# Mutating an antibody Fv against a Planctomycetaceae protein

The target is a carboxypeptidase regulatory-like domain-containing protein from Planctomycetaceae, or possibly one domain of it: MGTVSGVLKIDNKEFSSGEIHLTSVDQGAGASANLTAGGAFQIDGKLPVGDYKVYITKPSLGDVPPSEDGNPELRQPLKDVAKKYQSEATTDKVVTVSEGANTLDVELTP

The starting Fv, with VH and VL each numbered sequentially: VH: QVQLQQPGAELVQPGTSVRLSCKASGYTFTKYLMHWVKQRPGQGLEWIGEIWVRWDYANYNEKFKTKATLTVDKSSSTAYMQLSSLTSEDSAVYYCTRYDHHTDGFDYWGQGTLVTVSA VL: DIQMTQSPASLSASVGETVTITCRASGNVDDNVAWYQQKQGKSPQLLVYNGVILADGVPSRFSGSESGTQYSLKINSLQPEDFGSYYCQHSFYLPFTFGSGTKLELK

Computed backbone of the complex, before any changes:
């Protein structure tokens, strides 16, 4: 079991929008965390040791106040995240969780 | 595990109202929007409107603004759509469907309620 | 309101063939386009979102593509379970609208 935190960068720039997801390649485990200032993230709890696919999604909309126009700007795709990284099925980014504390420097390409 | 449970059918008389239910389970109801979609027999899909569940706030397709009223009961995780002043044009299958902001798509659908407006 | 012009309205094909269905948006939808499959008597199921991203559990023979305001769904090597109706839909400006549908039938 390992704890996980880290920083997400895209094209060497910290990326602070949305959620980062880690899904185990072979153990049926997964977790997600919000991205915060500086691209920082922290997974609550511990994950089994192993390899994890990484993908990025938009933040949850349910806690955002509504408007008459339906908030179309909040519905835009993540333009700064390559589409392959926006789904578990298409991402090729893999990170490794080791026993103990993991501080991951996650780098995605444009 | 996400499920949206709708009654299968409603037989109603013209000029009356009906309230359709959609019981959600397997997720945190207030974190998502619920949408409603109409489909007349052998025809395509029409978007009726959305409800922002946490806020109990609805936006409507102008076509349905005087026909449909969307509400929620957060304590029972149930969305409702009331259809008023029913006519034969309202005979259709009505779906509730969850809007997933991560995909901007309707990722889970109820089985639909067939509303039949008979003379 | 943004309209989704879907074609063809119907399509006959055999198992093993490859088919393409298209939708054109009448305005900018910022790639917020989804594709749904609806089998006879069933509710719609999400296939593709954001124009090109396959939903979880959807076979890789399905693919979405985009060019400007045109969006396409391609089904390689049709299987018996692929026959049914297909709809595109935008989810950008209200109201959300669906294409008129494509009925894919066994030849």
């Amino acid at each position: 079991m390992g704890t996980v935190s880290g920083v997400l960068k895209i094209d060497n720039k910290e990326f602070s929008s949305g959620e980062i997801h880690l899904t185990s390649v072979d153990q049926g485990a997964g977790a997600s965390a919000n991205l915060t200032a500086g691209g920082a993230f922290q997974i609550d709890g511990k994950l089994p040791v192993g390899d994890y696919k990484v993908y990025i999604t938009k933040p949850s909309l349910g806690d955002v106040p509504p408007s008459e126009d339906g908030n179309p700007e909040l519905r835009q795709p993540l333009k700064d995240v390559a589409k392959k990284y926006q789904s578990e099925a298409t991402t090729d980014k893999v990170v490794t969780v080791s026993e103990g504390a993991n501080t991951l420097d996650v780098e995605l390409t444009p | 595990q996400v499920q949206l449970q709708q009654p299968g059918a409603e037989l109603v008389q013209p000029g009356t109202s009906v309230r359709l239910s959609c019981k959600a389970s397997g997720y945190t109801f207030t974190k998502y929007l619920m949408h409603w979609v109409k489909q007349r027999p052998g025809q395509g899909l029409e978007w009726i409107g959305e409800i922002w569940v946490r806020w109990d706030y609805a936006n409507y397709n102008e076509k349905f603004k005087t026909k449909a009223t969307l509400t929620v009961d957060k304590s029972s995780s149930t969305a409702y759509m009331q259809l008023s002043s029913l006519t034969s044009e309202d005979s259709a299958v009505y779906y509730c469907t969850r809007y997933d902001h991560h995909t901007d798509g309707f990722d889970y659908w109820g089985q639909g309620t067939l509303v039949t407006v008979s003379a | 309101d943004i309209q989704m012009t879907q074609s063809p309205a119907s399509l006959s094909a055999s198992v093993g063939e490859t088919v393409t269905i298209t939708c054109r948006a009448s305005g900018n939808v910022d790639d917020n386009v989804a594709w749904y499959q609806q089998k006879q008597g069933k509710s719609p199921q999400l296939l593709v979102y954001n124009g090109v991203i396959l939903a979880d559990g959807v076979p890789s023979r399905f693919s979405g593509s985009e060019s400007g305001t045109q969006y396409s769904l391609k089904i390689n090597s049709l299987q018996p379970e692929d026959f049914g109706s297909y709809y595109c839909q935008h989810s950008f400006y209200l109201p959300f609208t669906f294409g008129s549908g494509t009925k894919l039938e066994l030849k």

Every structure and binding effect here is computed, not measured.

## Round 1

Q: VH L33 packs against target L61. VL N32 hydrogen-bonds to target R75's backbone, VL F96 packs against R75, and framework VL Y49 grazes Q86 and S87. How do VH L33P and VL N32Y/Y49R/F96L affect affinity?

A: Predicted affinity falls sharply, so the starting design remains the incumbent. No reliable pose emerges, leaving no contacts to explain the fall.

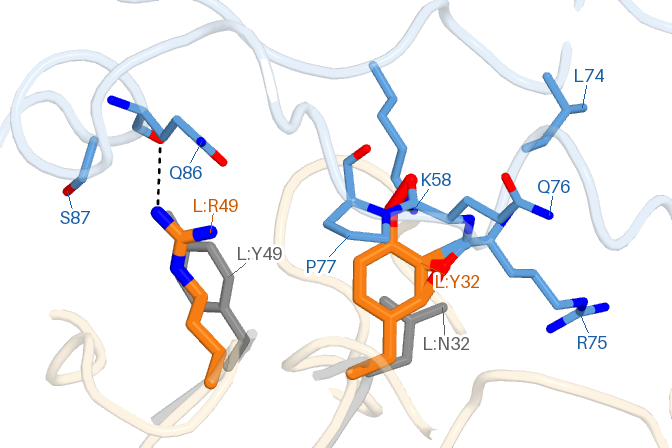
VL N32Y/Y49R near target R75, P77 and Q86, with old side chains in gray, new ones in orange and target residues in blue. Only one of the repeated predictions is pictured each time, with dashes for its possible hydrogen bonds; the discussion ignores those that don't recur across predictions.

## Round 2

Q: In CDR-L3, VL L94 rests on target D69 and G70, and VL F96 on R75. Does VL L94F/F96V favour binding or disfavour it?

A: Neither, the prediction suggests, and the incumbent stays. VL V96 loses steady contact while VL F94 extends to target R75, so one ring may substitute for the other.

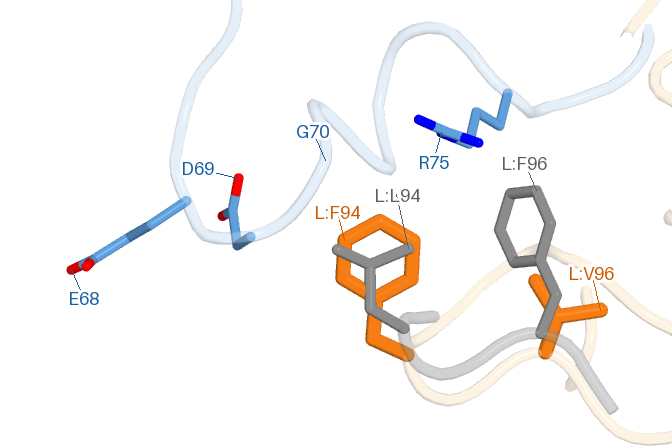
VL L94F/F96V beside target D69, G70 and R75.

## Round 3

Q: VH H101, in CDR-H3, hydrogen-bonds to target P59's backbone and packs against S60 and L61. VL I53 only brushes target K83 and Q86. What can be said of VH H101N with VL I53L?

A: The pair favours predicted binding and becomes the incumbent. VH N101 bonds to the backbones of both target P59 and L74, VL L53 settles against K83 and Q86, and VH H102 gains hydrogen bonds to E19 and S60. A compact amide may suit this exposed backbone, though either mutation could be responsible.

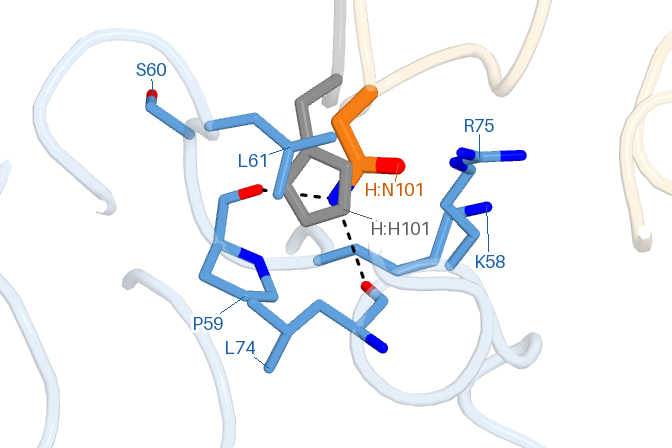
VH H101N among target P59, L61 and L74.

## Round 4

Q: VH N59 hydrogen-bonds to target S67's backbone and touches E68, while VH Y99 now just skims L61 and R75. What does VH N59M/Y99D do to affinity?

A: There is no discernible predicted effect, and neither mutation is kept. VH D99 forms a salt bridge with target R75, while VH M59 packs on E68 and G70 without the hydrogen bond. Gain and loss may cancel.

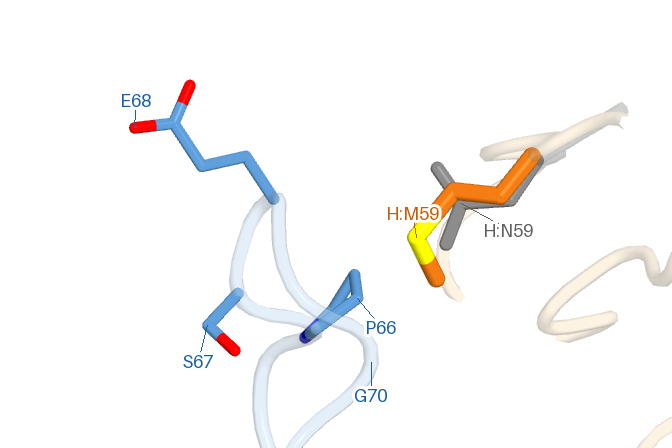
VH N59M beside target S67, E68 and G70.

## Round 5

Q: VH N59 bonds to target S67's backbone, and VH N101 to those of P59 and L74. Does VH N59R/N101F help or hinder binding?

A: It is predicted to hinder it greatly, so the incumbent stands. VH R59 keeps its bond but sits near the positive target R75. VH F101 packs against target L61 and L74 and bonds to K58 through its main chain, but its ring cannot replace the amide's hydrogen bonds. Repulsion and bulk may both contribute.

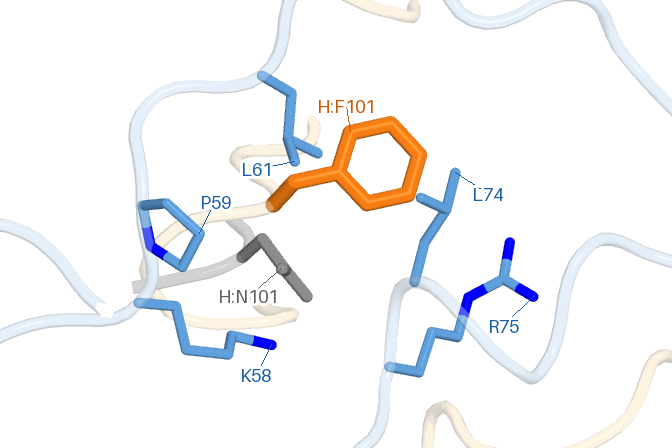
VH N101F near target K58, L61 and L74.

## Round 6

Q: VH R54 forms a salt bridge with target D63, and VH N101 links the P59 and L74 backbones. Where does VH R54K/N101H leave binding?

A: It disfavours binding in the prediction and is dropped. VH K54 keeps the bridge and VH H101 keeps the backbone bonds, so these contacts explain little. Subtler fit may matter, since VH H102 loses its bond to target S60.

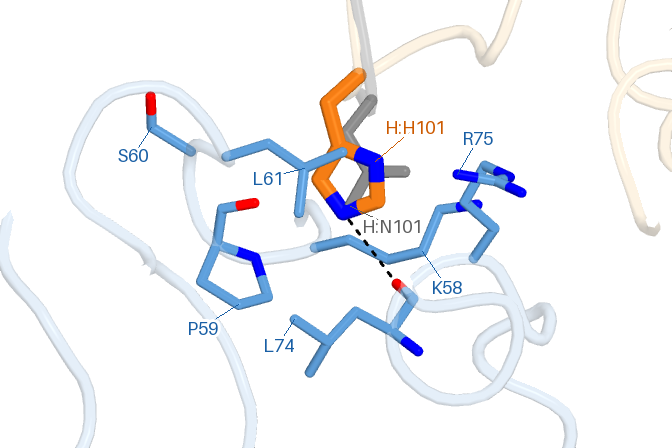
VH N101H near target P59, S60 and L74.

## Round 7

Q: VH Y57 lies on target P66 and S67, while VL N50 hydrogen-bonds to K58 and touches P77. How does affinity respond to VH Y57H and VL N50E?

A: Predicted affinity is about the same, and the incumbent remains. VL E50 makes a salt bridge with target K58, while VH H57 retains only P66. Better charge pairing may offset reduced packing.

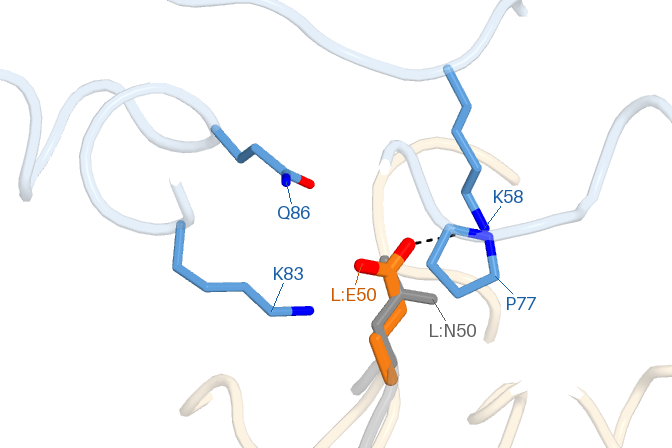
VL N50E beside target K58 and P77.

## Round 8

Q: VH N101 bonds to target P59 and L74. VL V52 packs against target K83, VL L94 against D69 and G70, and VL F96 against R75. Do VH N101I and VL V52D/L94H/F96Y favour binding or disfavour it?

A: They strongly disfavour predicted binding and are discarded. VL D52 pairs with target K83, VL H94 bonds to E68's backbone, and VL Y96 bonds to R75. VH I101, however, makes no hydrogen bonds, which may leave target backbone groups buried without partners.

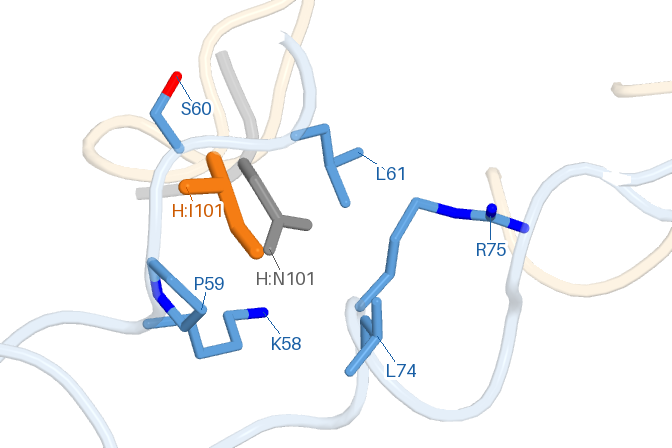
VH N101I among target P59, L61 and L74.

## Round 9

Q: VH D104 forms a salt bridge with target K58. VL F92 packs on target P72 and Q76, and its main chain bonds to R75. What is the verdict on VH D104G with VL F92L?

A: Predicted binding improves, making this the incumbent. VH G104 gives up the bridge, VL L92 packs against target P72, R75 and Q76, and VH Y99 gains a hydrogen bond to R75. Glycine may let CDR-H3 settle differently, or leucine may simply fit better.

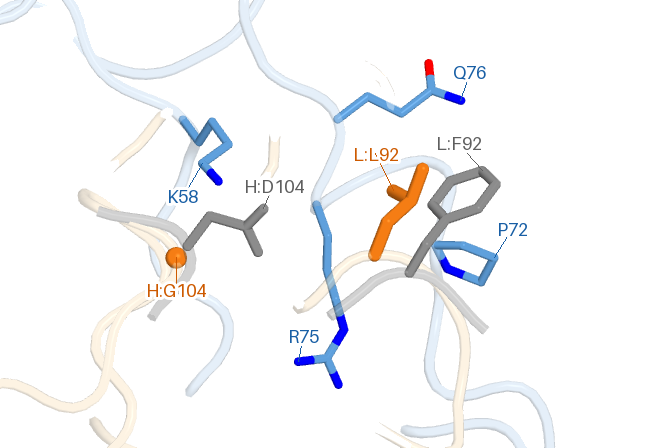
VL F92L and VH D104G near target K58, P72, R75 and Q76.

## Round 10

Q: VH L33 touches target L61, VH R54 pairs with D63, VH N101 bonds to P59 and L74, and VL L92 covers P72, R75 and Q76. How do VH L33I/R54K/N101H and VL L92I affect affinity?

A: Predicted affinity drops steeply, and none is kept. VH I33 and VH K54 retain their partners, but VH H101 loses target P59, VL I92 loses R75, and VH W52 slips off V64 and G70. Small changes in shape may add up.

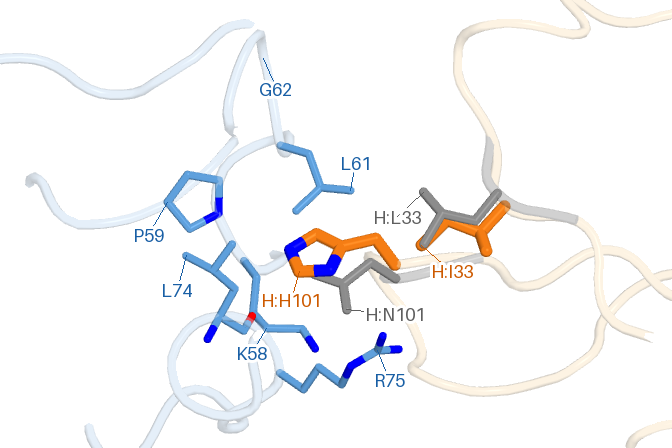
VH L33I/N101H near target P59, L61 and L74.

## Round 11

Q: VH H102 hydrogen-bonds to target E19 and packs against H21, T57 and S60. VL D30 forms a salt bridge with target K79. Do VH H102D and VL D30F help or hinder binding?

A: They are predicted to hinder it badly, so the incumbent holds. VH D102 keeps only target T57, and VL F30 loses the bridge while scarcely reaching Q76 and P77. Aspartate is probably a poor neighbour for the acidic target E19.

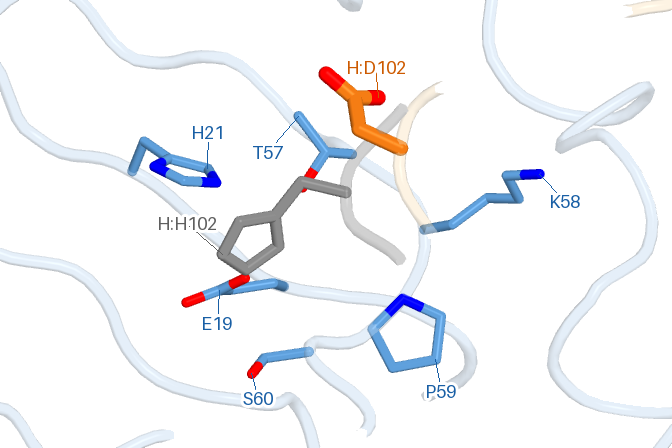
VH H102D near target E19, H21 and T57.

## Round 12

Q: VH K31 pairs with target D63, and VH Y57 lies along P66 to E68, bonding to E68's backbone. VL D30 pairs with target K79, and VL N32 bonds to R75's backbone. What should we make of VH K31E/Y57F with VL D30Y/N32E?

A: They favour predicted binding and give a new incumbent. VL E32 forms a salt bridge with target K58, VL Y30 packs on Q76, VH F57 keeps the ring packing, and VH E31 barely makes contact. The new bridge and packing may outweigh the lost polar contacts, though no mutation is isolated.

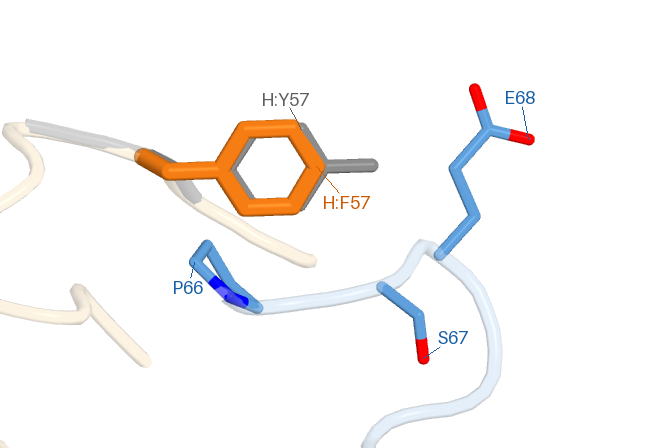
VH Y57F along target P66, S67 and E68.

## Round 13

Q: VH L33 packs against target L61, and VL L53 against K83 and Q86. What happens to affinity with VH L33V and VL L53E?

A: Predicted affinity decreases greatly, and both are dropped. VH V33 still touches target L61. VL E53 trades its packing for a salt bridge with target K83, while VL N50 and VL V52 lose that lysine. An exposed charge pair may not repay the lost packing, and valine may fit less snugly.

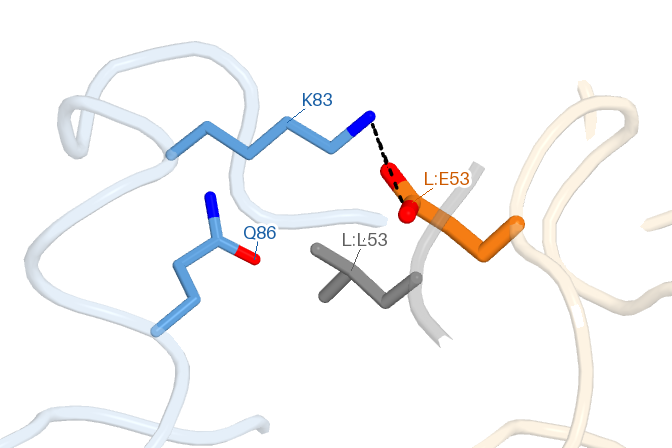
VL L53E beside target K83 and Q86.

## Round 14

Q: VH F57 covers target P66 to E68, while VL N50 touches P77 and bonds to K83 through the main chain. Do VH F57M and VL N50R favour binding or disfavour it?

A: They disfavour it in the prediction, leaving the incumbent in place. VH M57 loses target E68. VL R50 bonds to target Q86 but brings positive charge close to K83, a likely penalty.

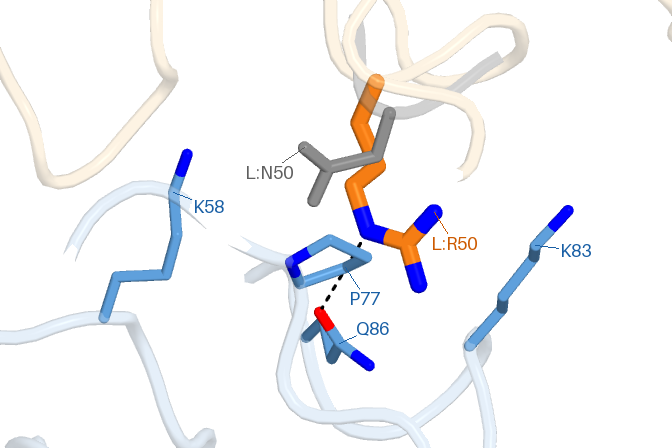
VL N50R near target P77, K83 and Q86.

## Round 15

Q: VH W52 spans target L61, V64, P66, G70 and N71, and VH N101 bonds to P59 and L74. VL L92 covers target P72, R75 and Q76, and VL L94 touches D69 and G70. How does binding fare with VH W52Y/N101H and VL L92G/L94Y?

A: Predicted binding is far weaker, and the incumbent stays. VH Y52 reaches only target L61 and P66, VH H101 loses its hydrogen bonds, and VL G92 trades packing for a main-chain bond to Q76. VL Y94 shifts to target R75, which probably cannot offset so much lost contact.

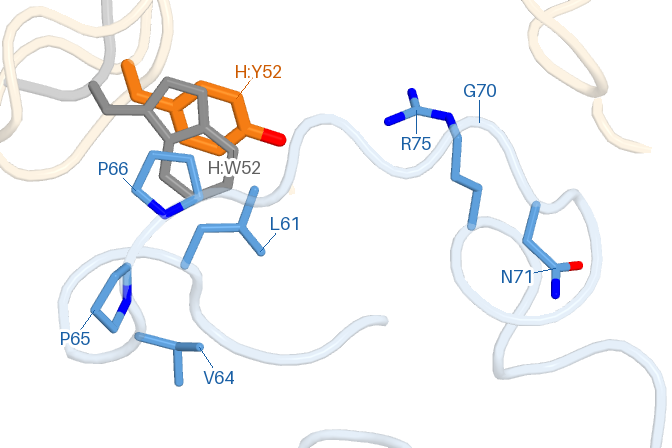
VH W52Y near target L61, V64, P66 and N71.

## What this target wants

The best design, from round 12, carries VH K31E/Y57F/H101N/D104G and VL D30Y/N32E/I53L/F92L. It has a confidently modelled interface and is predicted to bind far better than the start.

Its sequence is: VH: QVQLQQPGAELVQPGTSVRLSCKASGYTFTEYLMHWVKQRPGQGLEWIGEIWVRWDFANYNEKFKTKATLTVDKSSSTAYMQLSSLTSEDSAVYYCTRYDNHTGGFDYWGQGTLVTVSA VL: DIQMTQSPASLSASVGETVTITCRASGNVYDEVAWYQQKQGKSPQLLVYNGVLLADGVPSRFSGSESGTQYSLKINSLQPEDFGSYYCQHSLYLPFTFGSGTKLELK

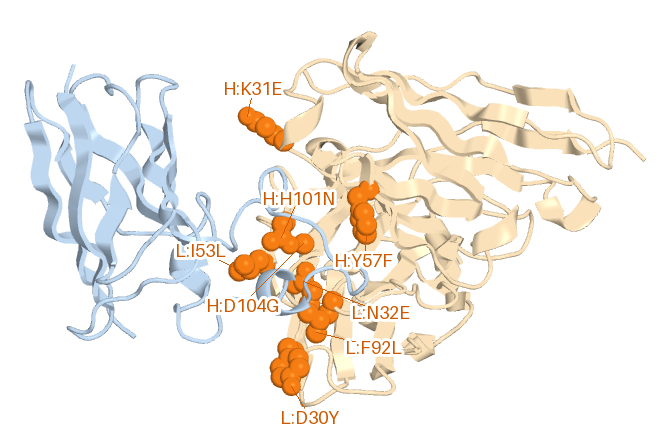
The final complex, with the target in pale blue, the binder in pale orange and the mutated side chains as orange spheres.

The predictions favour broad packing along the target's L61 to N71 loop, with leucine at VH 33 and aromatics at VH 52, 55 and 57. They favour leucines at VL 92 and VL 53, against target P72, R75 and Q76 and against K83 and Q86 respectively.

In CDR-H3, they favour asparagine at VH 101 for the target's P59 and L74 backbones, and histidine at VH 102 for E19. Every design that replaces either fares worse, though always alongside other mutations. The best design also pairs VH E50 with target R75, VH R54 with D63, and VL E32 with K58.

The predictions argue against positive charges near target R75 or K83, an acid facing E19, and shrinking VH W52. Nor do they reward salt bridges for their own sake: designs that add an acid beside target K83 fare far worse, while designs that shed bridges can improve.